The target is a recombinase.

Target sequence: MKRSPLKSRRDKPRRKAPERVQHNRTKPKAGAPPTARERQHIAEVGAMPCLVCGRPSTVHHVTASRHGGRITRTHKRVVPLCPVHHQIQHGPRESVEALNHGGFFDEYGIDLLAVADRLWAAFEARG

Starting nanobody sequence (numbered sequentially, not by an antibody scheme): DVQLVESGGGLVQPGGSLRLSCAASESISVNGRMAWYRQGPGEQRELVAVIIFNGLTMYADSVKGRFTISRDNAKNMVYLLMSNLRPEDTAVYYCNRSRSGPWGQGTQVTVSS

The two are predicted to dock like this:
Amino acid sequence: MKRSPLKSRRDKPRRKAPERVQHNRTKPKAGAPPTARERQHIAEVGAMPCLVCGRPSTVHHVTASRHGGRITRTHKRVVPLCPVHHQIQHGPRESVEALNHGGFFDEYGIDLLAVADRLWAAFEARG
Amino acid sequence: DVQLVESGGGLVQPGGSLRLSCAASESISVNGRMAWYRQGPGEQRELVAVIIFNGLTMYADSVKGRFTISRDNAKNMVYLLMSNLRPEDTAVYYCNRSRSGPWGQGTQVTVSS
Repeated sequence: MKRSPLKSRRDKPRRKAPERVQHNRTKPKAGAPPTARERQHIAEVGAMPCLVCGRPSTVHHVTASRHGGRITRTHKRVVPLCPVHHQIQHGPRESVEALNHGGFFDEYGIDLLAVADRLWAAFEARG
Repeated sequence: DVQLVESGGGLVQPGGSLRLSCAASESISVNGRMAWYRQGPGEQRELVAVIIFNGLTMYADSVKGRFTISRDNAKNMVYLLMSNLRPEDTAVYYCNRSRSGPWGQGTQVTVSS
């Protein structure tokens, strides 16, 4: 009997939980790899302090507006957030993952999409 | 033991200017997100201005072009410069680090003829 008796536990179930797959018509294009300029931008953003607390950051790709509308994921729309303000497992009441982008704006007054666009524009203007 | 102390409020005529100060204790840095809120009589607190690292700022539409938030990291201070004041700017003004965080006593601004 060569076939595994179970669907490999390393595969299927983990994809269903995180995405609320709606469907289907046009789904967001998942990340193509970043271009060289996009990698430079991401590196510069990741070196910036967290927008909320000033601690060392991770890079958050902005995929929603503060009003709830879906935004295409790109490597240009990135902002610096520390793990607590980025990820629900580190910030269950503080993070953008816990609050969503509207709740994040309500809590901190930070429009993450606007910041991402301003950071990209500033990067572009420098070369 | 977090403490932010607002000051600089007062009575001013319409069209006047005022600068509010927010002094942070040495145990906190103002180099992250800082904001000013205000609460008018019988109203809920509303966000007025936000400053984040490197000087990016955001303002409520009602105050754009008239108010300027700034900070001095060396003095651990945040400021709100209010120009061209109007009667509807009358409120208690508060600074804080997050909407859910602790709130101080605020500083009263009264704009009246």

Every structure and binding outcome described here is a computed prediction rather than a measurement.

## Variant 1: position 56

Replacing Leu56 with Met in the binder's CDR2 is predicted to strengthen binding. Leucine only grazes Val115, Arg118 and Leu119 on a target helix, whereas methionine rests against Val115 and Arg118, probably helped by its longer, flexible chain. Binder Phe53 also gains a backbone hydrogen bond with target Leu51. This variant becomes the parent sequence.

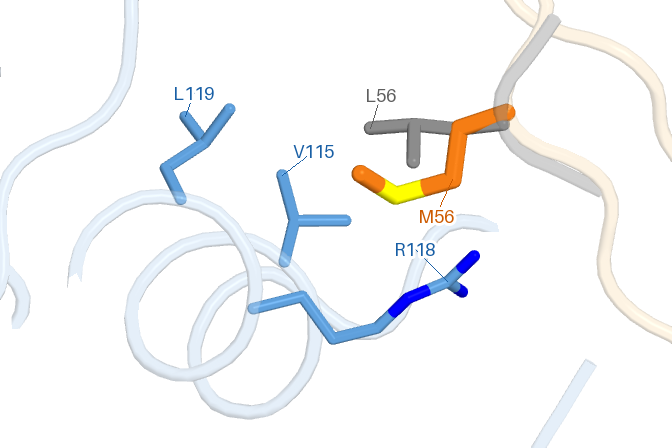
Leu56 to Met near Val115, Arg118 and Leu119, with the old side chain gray, the new one orange and target residues blue. These views use one predicted model apiece and draw its polar contacts as dashes; only those that persist from model to model count as bonds in the text.

## Variant 2: position 98

Ser98 to Gly, in CDR3, ranks lower than the parent sequence. Serine lies against target Tyr108, but glycine, lacking a side chain, only brushes it and Glu107. Binder Phe53 also loses its new hydrogen bond. Reduced packing and a looser backbone are plausible causes, and Ser98 stays.

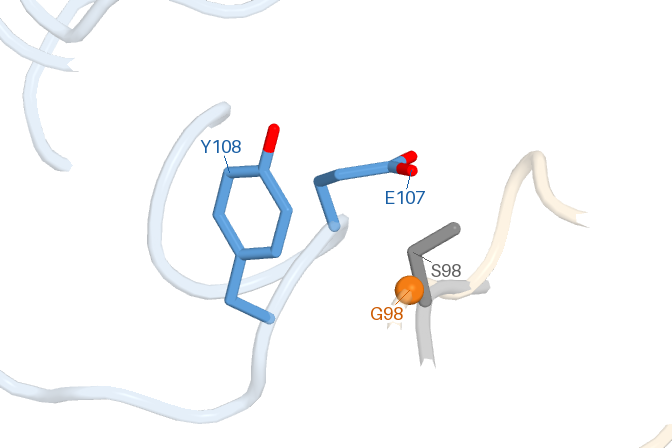
Ser98 to Gly beside target Glu107 and Tyr108.

## Variant 3: position 33

The CDR1 replacement Arg33 to Ala is favored by the calculation. Arginine contacts target Val52 and Tyr108 and hydrogen-bonds to the backbone of each. Alanine gives up Tyr108 but keeps the Val52 bond, adds a backbone bond with Leu51 and touches Ile110. Binder Arg97 also gains a bond to the Val52 backbone, although Phe53 loses its bond to Leu51. A small side chain may let this target loop settle closer. Ala33 joins Met56 in the parent sequence.

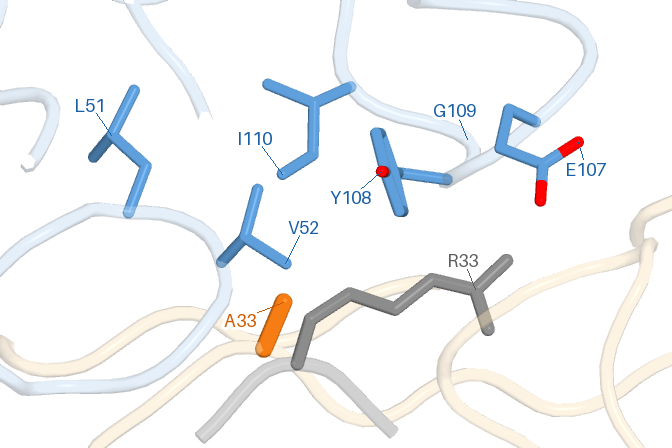
Arg33 to Ala among target Leu51, Val52, Tyr108 and Ile110.

## Variant 4: position 29

Ser29 to Thr, in CDR1, leaves the ranking essentially unchanged. Serine makes only marginal contact with target Cys53, and threonine has no consistent partner, suggesting a peripheral position. The replacement is not kept.

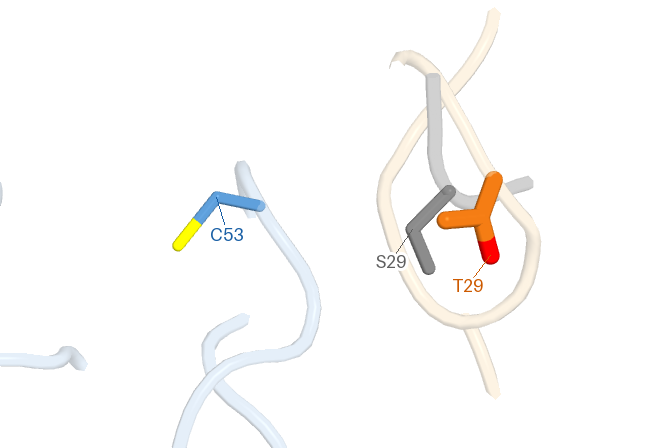
Ser29 to Thr near target Cys53.

## Variant 5: positions 29 and 52

Combining Ser29 to Thr with Ile52 to Gly, in CDR2, is predicted to be severely damaging. Isoleucine supplies a hydrophobic contact with target Val115, while neither new residue engages the target consistently. Because Thr29 alone is neutral, removal of the Ile52 side chain is the likely cause. Neither replacement is retained.

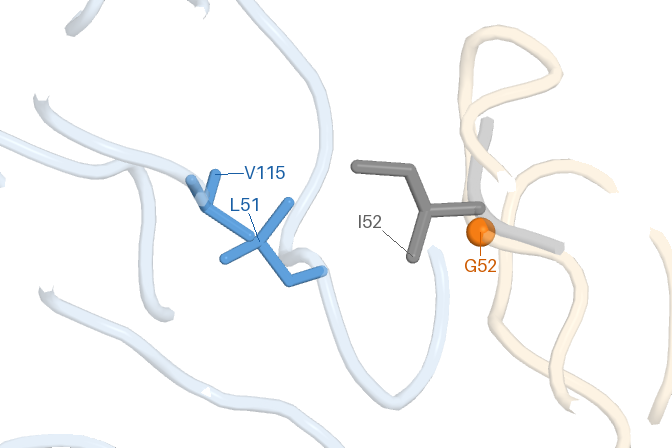
Ile52 to Gly beside target Leu51 and Val115.

## Variant 6: position 56

Met56 to Asp is predicted to be tolerated, with no clear gain. Aspartate gives up target Val115 but stays against Arg118 and forms a salt bridge with it, while binder Thr57 loses its backbone hydrogen bond to that arginine. The charge pairing appears to offset these losses. Met56 remains.

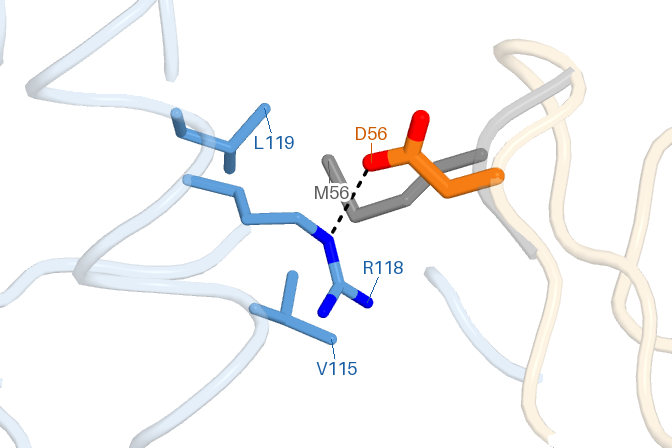
Met56 to Asp near target Val115, Arg118 and Leu119.

## Variant 7: position 98

With Ser98 to Thr, the design ranks level with the parent sequence. Threonine preserves the contact with target Tyr108, and binder Arg99 picks up one with Asp106. The extra methyl group evidently fits without benefit, so serine is retained.

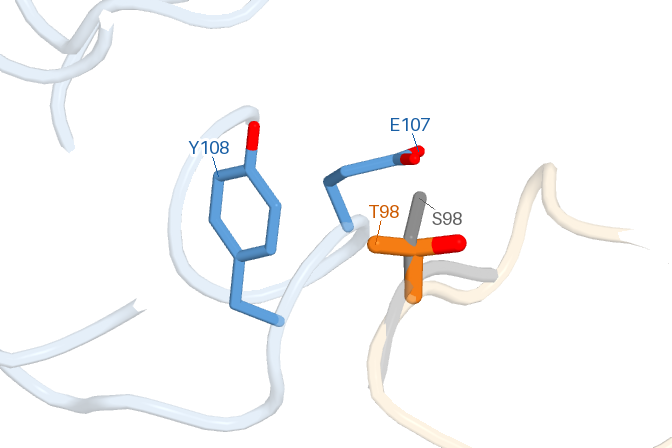
Ser98 to Thr beside target Glu107 and Tyr108.

## Variant 8: position 33

The calculation disfavors Ala33 to Pro. Proline touches target Val52 and Ile110, but alanine's backbone hydrogen bonds with Leu51 and Val52 both disappear. Proline has no amide hydrogen to donate and restricts the backbone, which probably explains why its modest size is not enough. Ala33 stays.

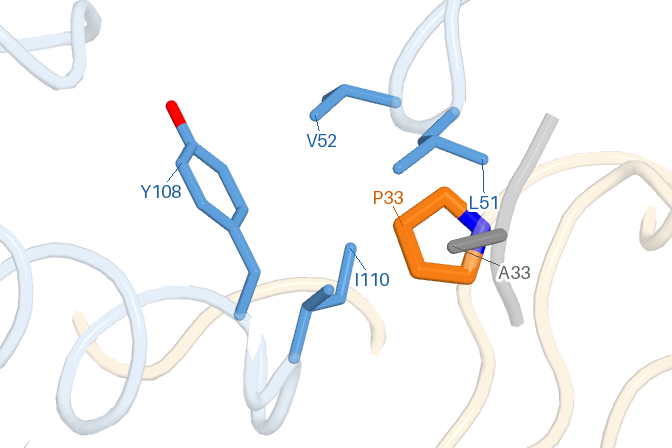
Ala33 to Pro among target Leu51, Val52, Tyr108 and Ile110.

## Variant 9: positions 52 and 100

Ile52 to Met together with Ser100 to Asn, in CDR3, is predicted to weaken binding. Methionine keeps target Val115 and reaches Ile110, which binder Ala33 no longer touches. Asparagine still hydrogen-bonds to target Glu107 but lacks the additional bond made by serine's backbone. Either change could be responsible, and both are discarded.

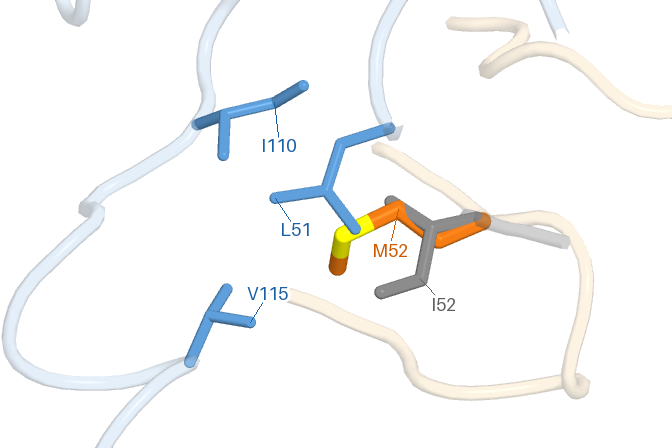
Ile52 to Met near target Leu51, Ile110 and Val115.

## Variant 10: position 56

Met56 to Arg ranks far lower. Methionine lies against target Val115 and Arg118, but with arginine the calculation finds no reliable binding arrangement. Repulsion from Arg118 is a reasonable inference, given that a negative charge is tolerated here. The parent sequence is unchanged.

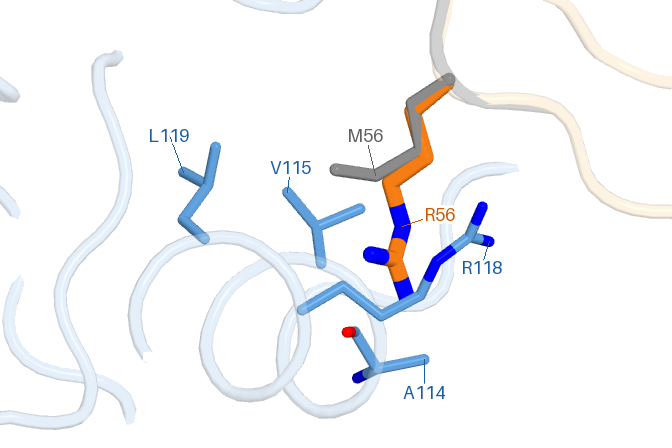
Met56 to Arg, overlaid on the parent's pose, near target Val115, Arg118 and Leu119.

## Variant 11: position 100

Ser100 to Thr makes no appreciable difference to predicted binding. Both residues carry a hydroxyl, and both hydrogen-bond to target Glu107 through backbone and side chain. With the same interactions preserved, Ser100 is left in place.

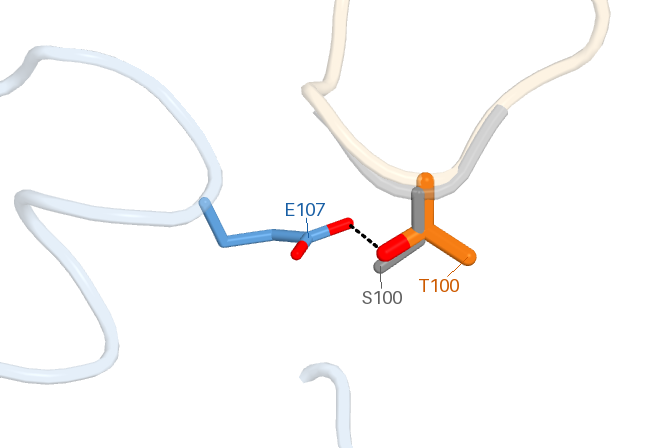
Ser100 to Thr beside target Glu107.

## Variant 12: position 54

Asn54 to Trp, in CDR2, is disfavored by the calculation. Asparagine scarcely reaches target Leu119, whereas tryptophan covers Met48, Leu51 and Leu119. However, binder Ala33, Ile52 and Phe53 lose their respective contacts with Ile110, Val115 and Leu51. The large ring seems to gain its packing by displacing its neighbors, and it is not adopted.

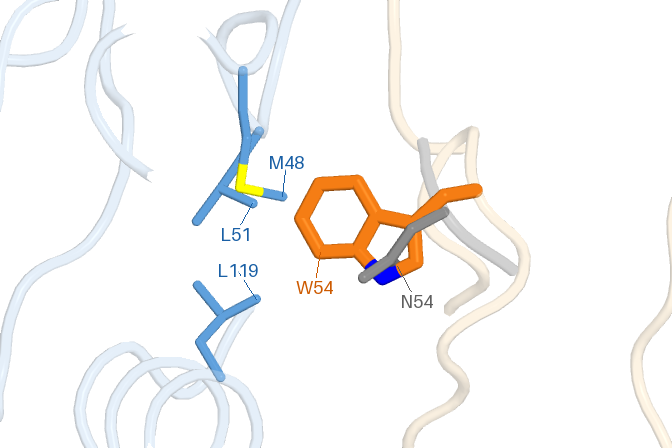
Asn54 to Trp near target Met48, Leu51 and Leu119.

## Variant 13: positions 31 and 32

The CDR1 pair Asn31 to Thr and Gly32 to Ala is predicted to be neutral. Both original residues meet the target only lightly. Threonine now contacts target Pro49 and hydrogen-bonds to the Gly54 backbone, while alanine rests on Cys53. These gains may be canceled nearby, since binder Ala33 loses its Leu51 bond and Ile110 contact, and Arg97 its Val52 bond. The pair is not carried forward.

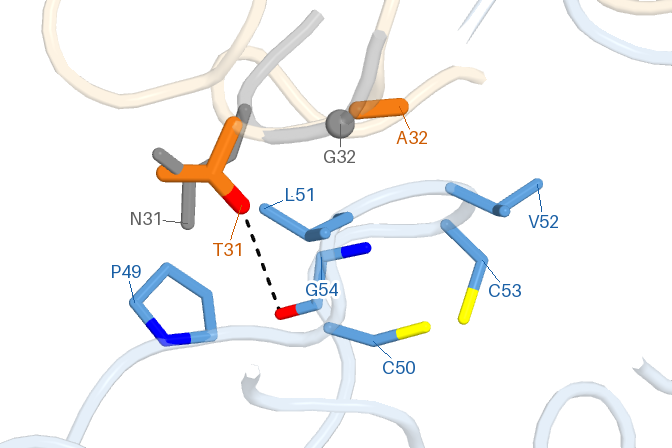
Asn31 to Thr and Gly32 to Ala along the target loop from Pro49 to Gly54.

## Variant 14: positions 32 and 53

Gly32 to Ala with Phe53 to Met, in CDR2, is predicted to be advantageous. Alanine again meets target Cys53. Methionine keeps phenylalanine's contacts with Pro49 and Leu51 and exchanges Met48 for Leu119, linking the target loop to the helix. The losses at binder Ala33 and Arg97 recur, but Ala33 now nestles against Val52 and Arg99 reaches Asp106.

A flexible hydrophobic chain may fit this patch better than a rigid ring, though neither replacement is tested alone. Both enter the parent sequence.

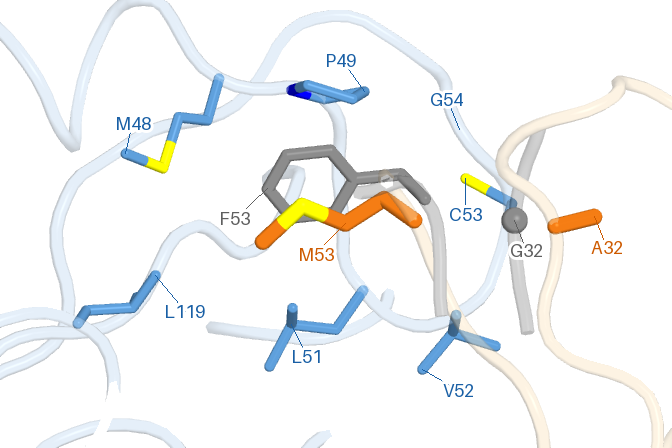
Gly32 to Ala and Phe53 to Met near target Met48, Pro49, Leu51, Cys53 and Leu119.

## Variant 15: position 99

In CDR3, Arg99 to His is predicted to weaken binding sharply. Arginine lies along target Asp106 and Glu107 and shares a backbone hydrogen bond with the latter. With histidine, no dependable complex emerges. The shorter, mostly uncharged ring probably suits this acidic helical segment poorly, and Arg99 is kept.

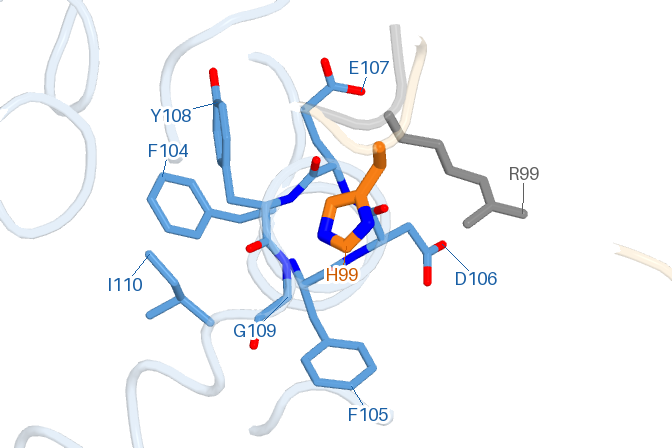
Arg99 to His, overlaid on the parent's pose, near target Phe105, Asp106, Glu107 and Tyr108.

## Variant 16: positions 58 and 98

Met58 to Val, in CDR2, combined with Ser98 to Ala ranks much lower. Methionine spans target Ile110 and Val115, whereas the shorter valine holds neither. Alanine keeps serine's contacts with Glu107 and Tyr108, while binder Ala33 loses its packing against Val52. The contacts point toward position 58, but an effect of removing the serine hydroxyl cannot be excluded. Both replacements are dropped.

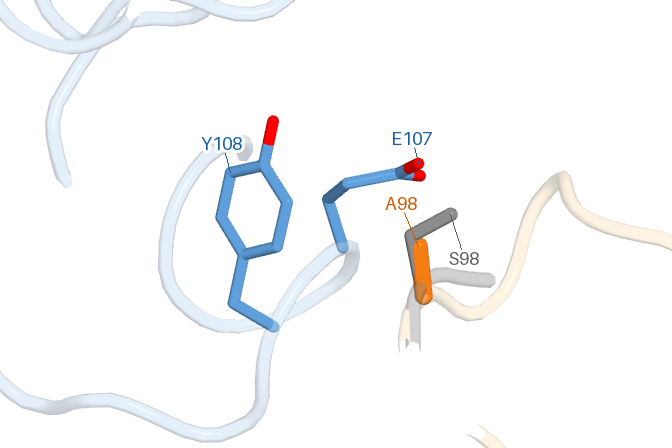
Ser98 to Ala beside target Glu107 and Tyr108.

## Variant 17: position 52

The calculation strongly disfavors Ile52 to Arg. Isoleucine contacts target Ile110 in the parent sequence, and the arginine variant cannot be placed on the target with confidence. A long, charged side chain is probably hard to accommodate on this hydrophobic surface. Ile52 remains.

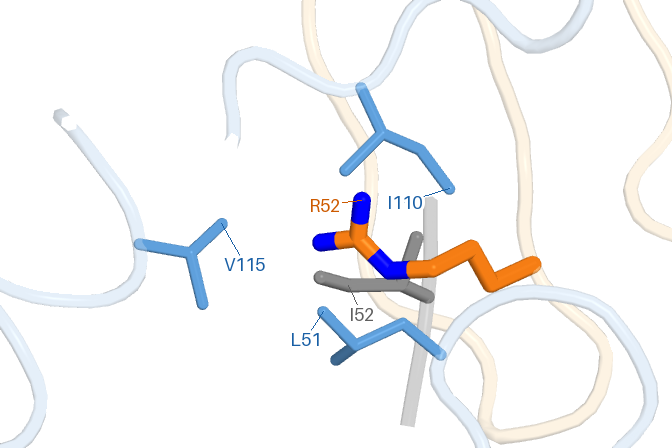
Ile52 to Arg near target Leu51, Ile110 and Val115.

## Variant 18: position 30

Val30 to Pro, in CDR1, ranks about the same as the parent sequence. Neither residue maintains contact with the target, which likely explains why proline is tolerated here, unlike at position 33. Valine is retained.

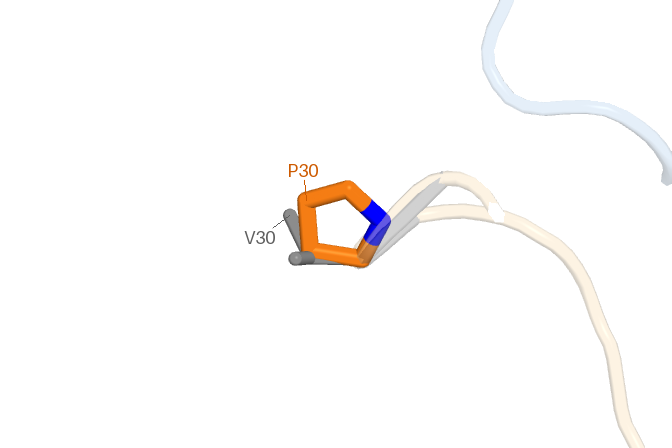
Val30 to Pro, with no target residue close enough to be drawn.

## Final design and preferences of the target

The best design is variant 14, which carries Gly32 to Ala, Arg33 to Ala, Phe53 to Met and Leu56 to Met. It ranks far higher than the starting nanobody, and its interface is predicted with confidence.

Final sequence: DVQLVESGGGLVQPGGSLRLSCAASESISVNAAMAWYRQGPGEQRELVAVIIMNGMTMYADSVKGRFTISRDNAKNMVYLLMSNLRPEDTAVYYCNRSRSGPWGQGTQVTVSS

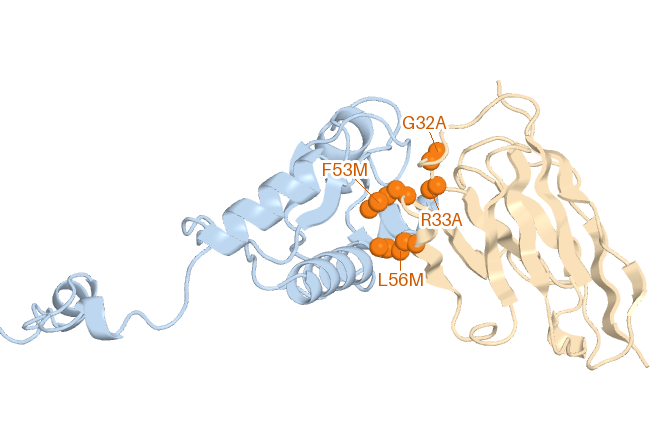
The final complex, with the target pale blue, the binder pale orange and side chains that differ from the start as orange spheres.

Along the target loop from Pro49 to Cys53, the predictions favor a small binder residue at position 33 whose backbone can hydrogen-bond with Val52. Alanine outranks both arginine and proline there. Binder Ala32 and Met53 are favored as a pair, covering target Pro49, Leu51, Cys53 and Leu119.

At target Ile110 and Val115, the predictions favor substantial hydrophobic side chains, supplied by binder Ile52 and Met58. Framework Leu47, never varied, adds contacts with target Phe105 and Gly109. Beside target Arg118, binder position 56 does equally well with methionine or aspartate, and the Thr57 backbone provides a hydrogen bond in the final design.

At target Asp106 to Tyr108, the favored arrangement is binder Arg99 flanked by serines, either of which can be threonine. Binder positions 29 and 30 tolerate the replacements tried but offer no gain.

The predictions argue against glycine or arginine at binder position 52, tryptophan at 54, arginine at 56, glycine at 98 and histidine at 99, and probably against shortening Met58. Added contacts appear useful only when the surrounding fit is preserved.